# Nanobody replacements against Peptidase S1 from Alphaproteobacteria

Target, Peptidase S1: MACPDYRLYGTEYSFSGQQAYQAIGFPVAAGGSSRLSSCGIRFLSDTGDGYVTQAPDFTFTINKLSGYQLEFRVESECDAVLVINTGDANWYYDDDDAGNIDPQIRLTRPSEGIYDVWIGTYDGKTCSARLIVETF

Starting nanobody, numbered sequentially along the chain: QVQLQESGGGLVQPGGSLRLSCTASESDFRIAFMGWYRQISGKERELVARISKNGIFIDYSDSVKGRFTITRDNTKNTVYLQMNSLKRGDTAVYYCNALIAVGRGLEDIWGQGTQVTVSS

Computed backbone of the complex, before any changes:
Amino acid sequence: MACPDYRLYGTEYSFSGQQAYQAIGFPVAAGGSSRLSSCGIRFLSDTGDGYVTQAPDFTFTINKLSGYQLEFRVESECDAVLVINTGDANWYYDDDDAGNIDPQIRLTRPSEGIYDVWIGTYDGKTCSARLIVETF
Amino acid sequence: QVQLQESGGGLVQPGGSLRLSCTASESDFRIAFMGWYRQISGKERELVARISKNGIFIDYSDSVKGRFTITRDNTKNTVYLQMNSLKRGDTAVYYCNALIAVGRGLEDIWGQGTQVTVSS
Repeated sequence: MACPDYRLYGTEYSFSGQQAYQAIGFPVAAGGSSRLSSCGIRFLSDTGDGYVTQAPDFTFTINKLSGYQLEFRVESECDAVLVINTGDANWYYDDDDAGNIDPQIRLTRPSEGIYDVWIGTYDGKTCSARLIVETF
Repeated sequence: QVQLQESGGGLVQPGGSLRLSCTASESDFRIAFMGWYRQISGKERELVARISKNGIFIDYSDSVKGRFTITRDNTKNTVYLQMNSLKRGDTAVYYCNALIAVGRGLEDIWGQGTQVTVSS
């Protein structure tokens, strides 16, 4: 059984905190066959389930983040899930359960470095989605 | 270890053109940005231009916008800086730079520098 693996690479993009200040959108097919609850991942944020791919959908290299907050959010018509592994190898998860239709993770003191991002679905079906990356 | 090989500097008259090139020696490193910085005598090193890995994001300093163009050839791990309409104030040592991913962090790699002199 495959689990999300931040050592694999998704589609690669590089940008700065200032370049994300105007929000950057990335179309993506949310989904995958790796069930999060079967993978023994300890999330620092929420805990939950869903299905993602083994490789990230995106591998971002982001620099010049000092003084910014960094937000990842998903726009979709389905029950999407968002999973991030950061430069410290810390895992973050969100879905839409807290009064927000779409998943969102905001980091208040983001480190420069690699951000691997998975956009999955709660039910394991595939869904068209859009990942938004924005600094504040 | 990534090494950067620069070429293309020299002496040119005001209004002239030069093209700098920089090739990264190892293709298996994850190079997030490549570009050029310059150091004008008596001043700190400053950004001139840089380009992201996939070419989507490009930065120019205000002093070179419209005169300099950066491009990237990923098949050769090479960036080019086309410098047009050169002014005496462009005289500097130009350093190639690569920002590489090391583990989950970032490091700057620098070339040895190439002199550009704009003089009549």

All structures and outcomes here were computed, and no binding was measured.

## Arginine 50 to glutamine, leucine 106 to isoleucine

This candidate was predicted to bind better and became the working design. In the binder's CDR2, Arg50 had grazed target Ser16, Asn63 and Lys64, while Gln50 brushed only Lys64. Removing a positive charge near that lysine may have helped. In CDR3, Ile106 kept leucine's packing on target Asn63 but traded Thr61 and Gly113 for Glu112. Neither replacement was tested alone.

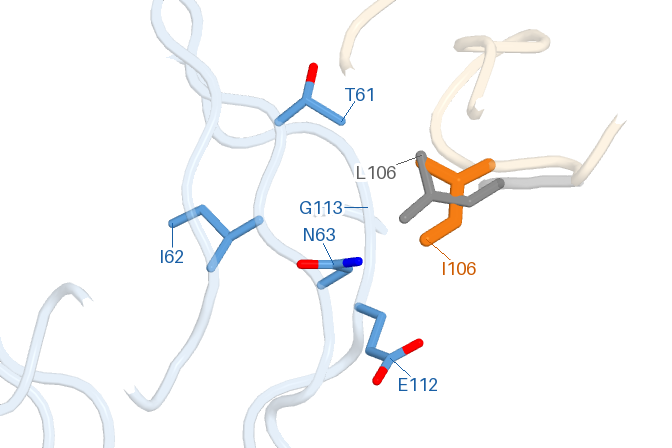
Leucine 106 to isoleucine near target Thr61, Asn63 and Glu112, with the old side chain gray, the new one orange and target residues blue. Dashes in these pictures mark polar contacts in a single prediction; the text goes by what most predictions agree on, which may be fewer bonds.

## Phenylalanine 57 to leucine, arginine 104 to serine

A large predicted loss followed, with no reliable pose. In CDR2, Phe57 had packed against target Phe15, Gln19 and Ile24. In CDR3, Arg104 had formed a salt bridge with target Asp116 and hydrogen bonds to Asn85, Thr86 and Ile114. Serine lacks the reach and charge to reproduce that network, though either replacement could have been responsible.

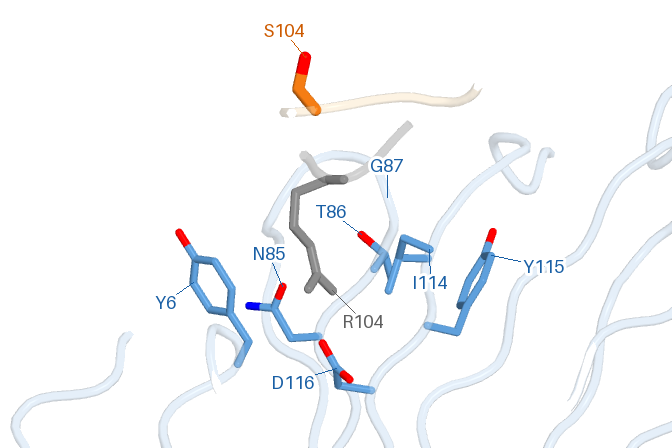
Arginine 104 to serine, overlaid on the earlier pose, near target Asn85, Thr86 and Asp116.

## Phenylalanine 33 to tyrosine

Predicted binding was much weaker, and the model could not place the binder with confidence. Phe33, in CDR1, had rested on target Ser14 and Phe15. Tyrosine adds only a hydroxyl, so there may have been no room beyond the ring's tip.

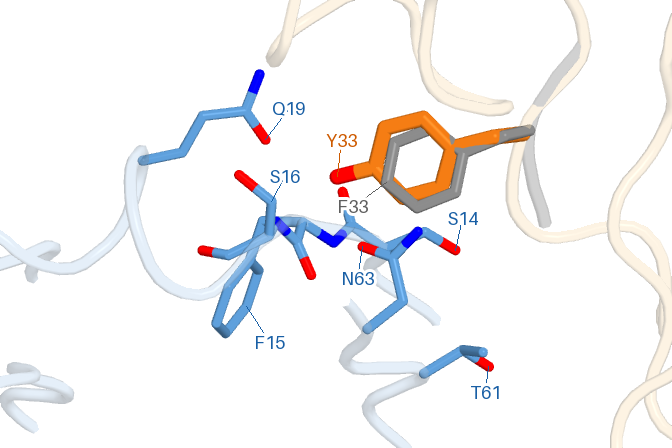
Phenylalanine 33 to tyrosine, overlaid on the earlier pose, near target Ser14 and Phe15.

## Glycine 105 to threonine, isoleucine 106 to leucine

This pair was predicted to bind far worse and gave no dependable pose. Binder Gly105 had skimmed target Gly113 and Ile114, and Ile106 had packed on Asn63 and Glu112. Since the starting design tolerated Leu106, threonine was the likelier cause, perhaps by restricting the CDR3 backbone.

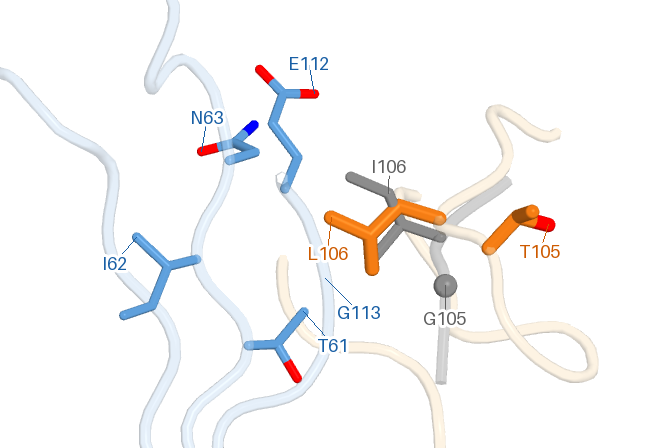
Glycine 105 to threonine and isoleucine 106 to leucine, overlaid on the earlier pose, near target Asn63, Glu112 and Gly113.

## Glycine 103 to leucine

The predicted loss was large, and the pose uncertain. Binder Gly103 had made only glancing contact with target Ile114, which explained little. Glycine permits backbone angles that leucine disfavors, and CDR3 may have needed these to position Arg104.

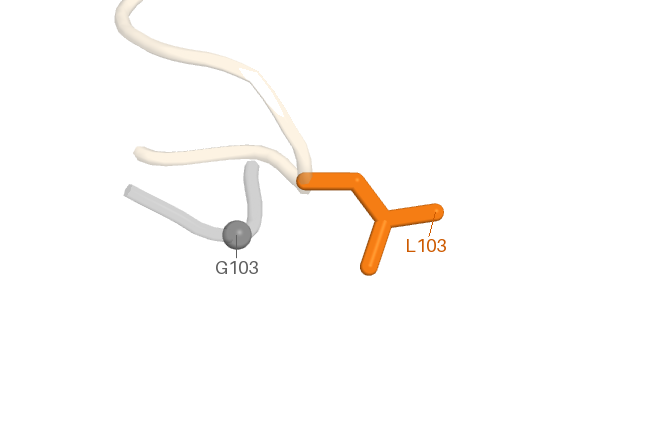
Glycine 103 to leucine, overlaid on the earlier pose.

## Asparagine 54 to arginine, isoleucine 106 to tryptophan

Predicted binding became far weaker, without a trustworthy pose. In CDR2, Asn54 had lightly touched target Glu12 and Tyr13, while binder Ile106 had lain against Asn63 and Glu112. Both replacements added bulk, and either could have crowded the interface.

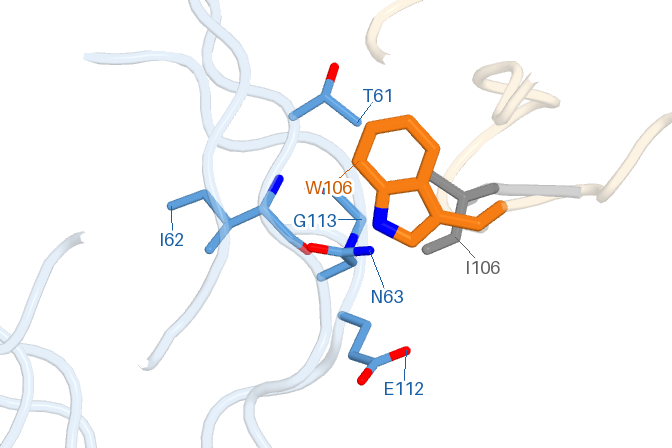
Isoleucine 106 to tryptophan, overlaid on the earlier pose, near target Asn63 and Glu112.

## Lysine 53 to serine, leucine 99 to methionine, alanine 101 to isoleucine

Together these gave a predicted gain and were carried forward. In CDR2, Lys53 had by then only grazed target Glu12, and Ser53 brushed Ser14 instead. In CDR3, Met99 packed on target Asn63 as leucine had, while Ile101 lightly touched Thr61 and Ile114, where alanine had packed on Ile114.

Elsewhere, binder Tyr37, Gln50 and Asp59 gained hydrogen bonds to target Lys64, Asn63 and Ser16, respectively, although Arg104 loosened its hold on target Ile114. The gain may have come from this resettling, and no single replacement could be credited.

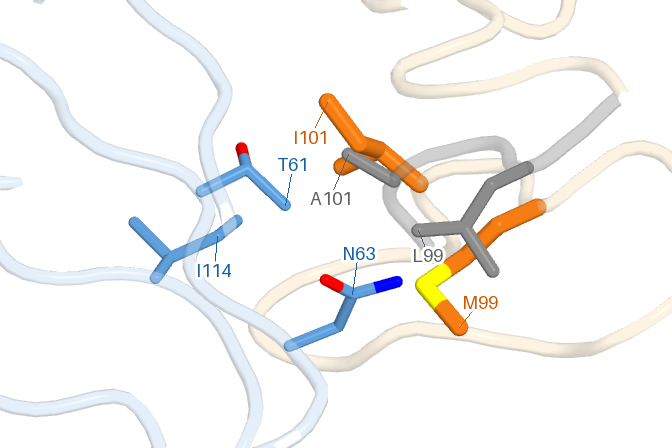
Leucine 99 to methionine and alanine 101 to isoleucine near target Thr61, Asn63 and Ile114.

## Phenylalanine 33 to leucine, isoleucine 106 to valine

This candidate was predicted to bind worse. Binder Leu33 kept the ring's contacts with target Ser14 and Asn63 but lost Phe15, and Val106 kept Gly113 but lost Glu112. Binder Ala32 also lost its backbone hydrogen bond to target Ser14. The smaller side chains apparently gave up packing without adding polar bonds, and extra contacts from binder Phe57 did not compensate.

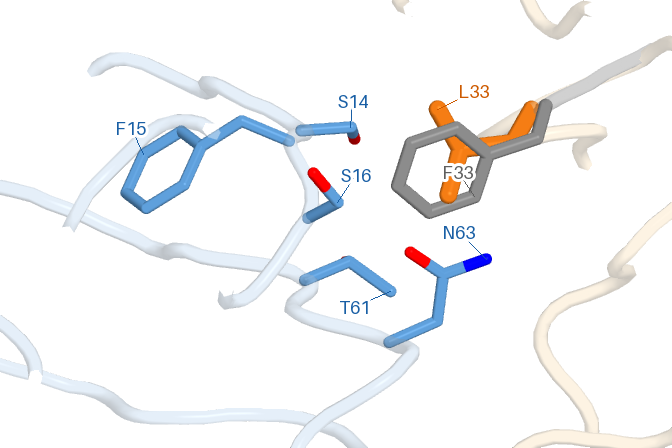
Phenylalanine 33 to leucine near target Ser14, Phe15 and Asn63.

## Phenylalanine 29 to tyrosine, phenylalanine 33 to aspartate

Predicted binding was stronger, and both replacements entered the working design. Binder position 29, in CDR1, had no lasting target contact before or after. Asp33 exchanged the ring's packing for hydrogen bonds to target Ser14 and Asn63, polar residues that suit a short acceptor.

Binder Gln50 gained a hydrogen bond to target Lys64, and Ser53 bonded to Ser14, while binder Ala32, Ile58 and Asp59 lost hydrogen bonds. Aspartate was the more plausible contributor, but was not isolated.

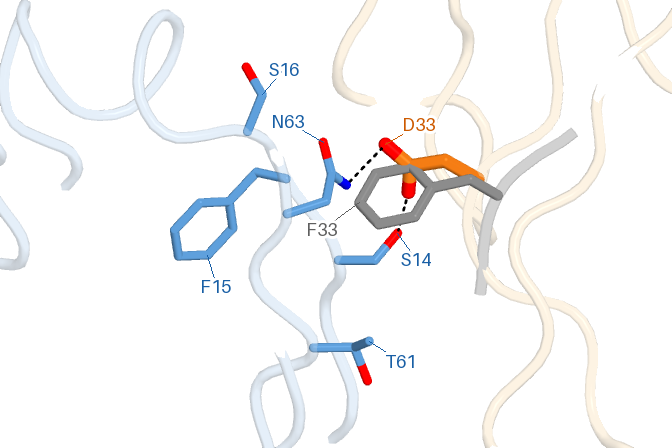
Phenylalanine 33 to aspartate near target Ser14 and Asn63.

## Isoleucine 101 to phenylalanine

This replacement brought a large predicted loss and left the pose unresolved. Binder Ile101 had been packing against target Thr61 and Ile114. Phenylalanine is also hydrophobic, so its larger, rigid ring was the probable obstacle.

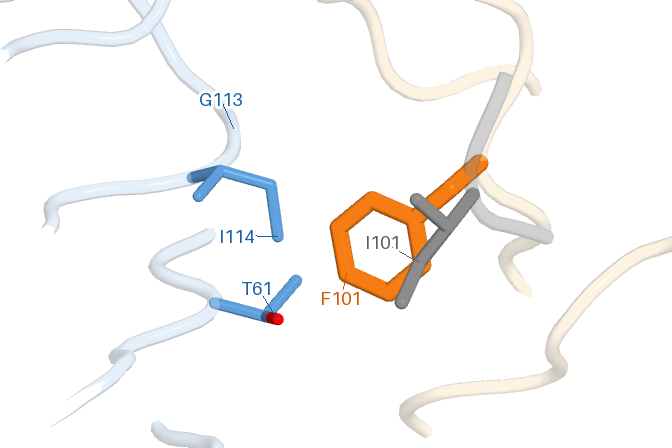
Isoleucine 101 to phenylalanine, overlaid on the earlier pose, near target Thr61 and Ile114.

## Isoleucine 101 to valine

Predicted binding was essentially unchanged, and the working design kept isoleucine. One carbon smaller, binder Val101 still packed on target Ile114 but no longer on Thr61, suggesting that the latter contact mattered little.

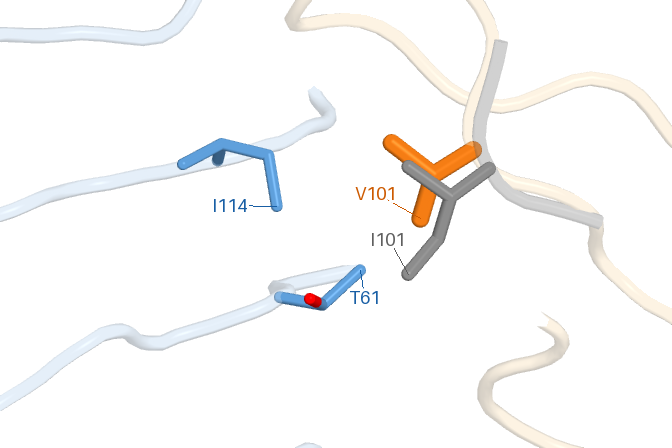
Isoleucine 101 to valine near target Thr61 and Ile114.

## Phenylalanine 57 to alanine, arginine 104 to valine

The candidate was predicted to bind much worse, and no convincing pose emerged. Alanine removed the binder ring that covered target Phe15 and Ile24. Valine could neither pair with target Asp116 nor donate side-chain hydrogen bonds to Asn85 and Thr86. Their separate effects remained unknown.

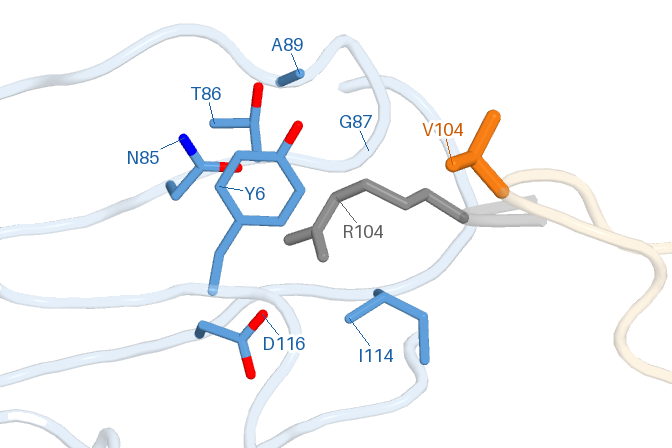
Arginine 104 to valine, overlaid on the earlier pose, near target Asn85, Thr86 and Asp116.

## Phenylalanine 57 to asparagine

Predicted binding was far weaker, with no reliable placement of the binder. This isolated position 57, whose ring had packed on target Phe15, Gln19 and Ile24. A small polar amide was presumably a poor cover for that largely hydrophobic patch.

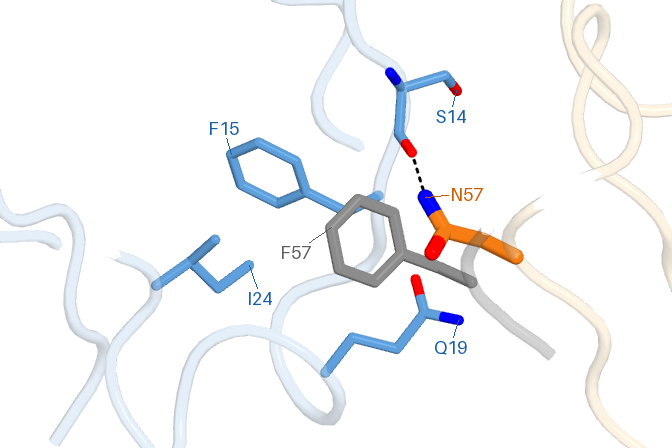
Phenylalanine 57 to asparagine near target Phe15, Gln19 and Ile24.

## Serine 53 to methionine

A predicted gain made this the working design. Binder Met53 gave up serine's side-chain hydrogen bond to target Ser14, kept the backbone one, and packed along Glu12, Tyr13 and Ser14. Binder Asn54 also gained a hydrogen bond to the backbone of target Glu12. The long, flexible side chain seemed to cover this strand better than serine could.

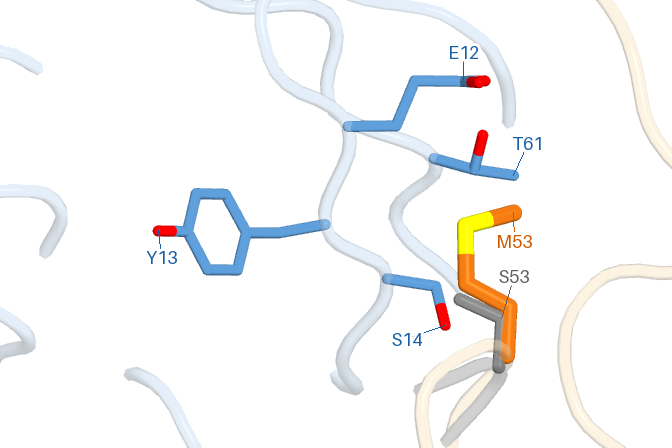
Serine 53 to methionine near target Glu12, Tyr13 and Ser14.

## Serine 52 to arginine, arginine 104 to tyrosine

The result was a large predicted loss without a credible pose. In CDR2, Ser52 had sat against target Ser14, where arginine may not have fitted. Tyrosine at binder position 104 offered bulk but no charge for target Asp116. Either could have accounted for the loss.

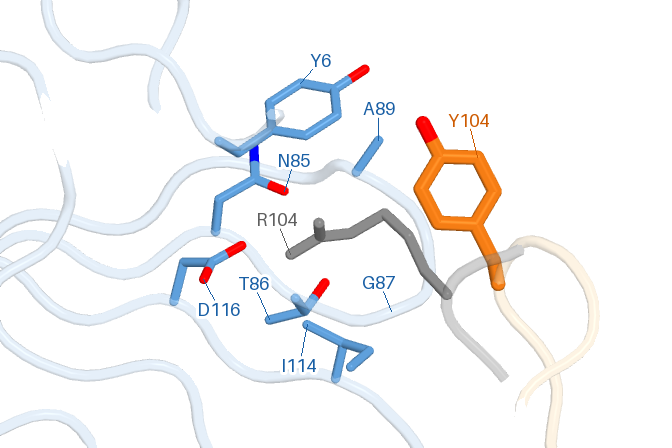
Arginine 104 to tyrosine, overlaid on the earlier pose, near target Tyr6, Asn85 and Asp116.

## Asparagine 54 to isoleucine, phenylalanine 57 to asparagine

This pair was predicted to bind far worse. Binder Ile54 packed on target Ser14 but lost asparagine's hydrogen bond to the Glu12 backbone. Binder Asn57 bonded to the backbone of target Ser14, abandoning Phe15, Gln19 and Ile24. Binder Met53 also lost much of its grip on the strand. Asn57 alone had already caused a large predicted loss, so isoleucine's share was unclear.

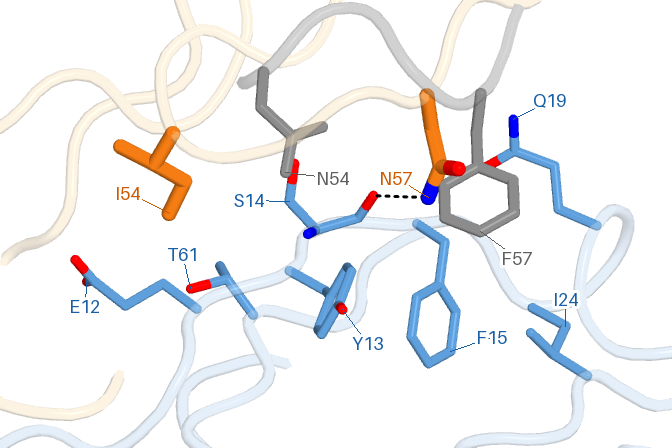
Asparagine 54 to isoleucine and phenylalanine 57 to asparagine near target Glu12, Ser14, Phe15 and Ile24.

## Aspartate 33 to arginine, phenylalanine 57 to methionine

Predicted binding was much weaker, and the pose was indeterminate. Arginine put a long, positive donor where binder Asp33 had hydrogen-bonded to target Ser14 and Asn63. Methionine kept binder position 57 hydrophobic but lacked a flat ring for target Phe15. Either change may have been enough.

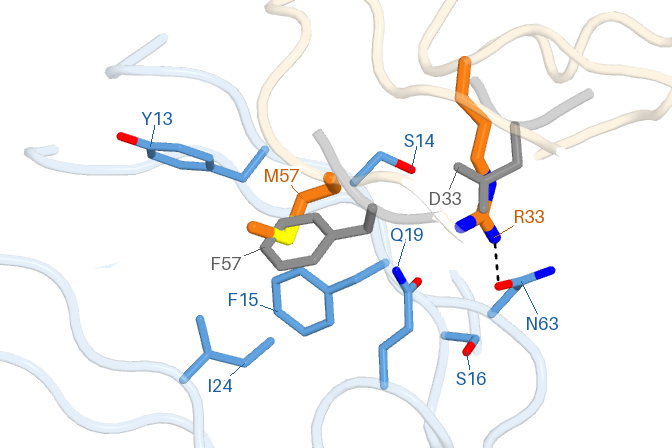
Aspartate 33 to arginine and phenylalanine 57 to methionine, overlaid on the earlier pose, near target Ser14, Phe15 and Asn63.

## What the predictions favor

The best design was the candidate that introduced Met53, and it also carried Tyr29, Asp33, Gln50, Met99, Ile101 and Ile106. It was predicted to bind far better than the start, with a confidently modelled interface.

Final sequence: QVQLQESGGGLVQPGGSLRLSCTASESDYRIADMGWYRQISGKERELVAQISMNGIFIDYSDSVKGRFTITRDNTKNTVYLQMNSLKRGDTAVYYCNAMIIVGRGIEDIWGQGTQVTVSS

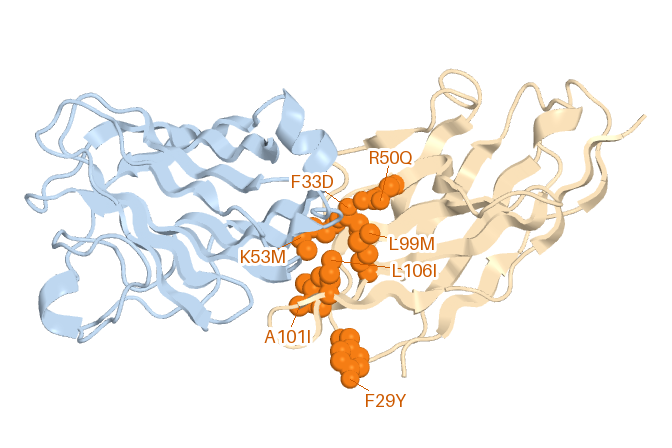
The final complex, with the target pale blue, the binder pale orange and side chains that differ from the start as orange spheres.

The predictions favored two binder anchors: an aromatic Phe57 on target Phe15, Gln19 and Ile24, and a long, positive Arg104 reaching Asn85, Thr86 and Asp116. Every candidate that altered either showed a large predicted loss, although Arg104 was never replaced alone.

Along target Glu12 to Ser14, they favored a flexible Met53 and a hydrogen-bonding Asn54, with binder Arg30 forming a salt bridge to Glu12. Target Ser14, Asn63 and Lys64 suited polar partners, supplied by binder Asp33, Tyr37 and Gln50. In CDR3, moderate aliphatic side chains fitted: methionine at 99, isoleucine or valine at 101, and isoleucine at 106.

The clearest things to avoid were tyrosine at binder position 33, phenylalanine at 101, leucine at 103 and asparagine at 57. With less certainty, the predictions also favored keeping Gly105 and avoiding bulky replacements at 52, 54 and 106.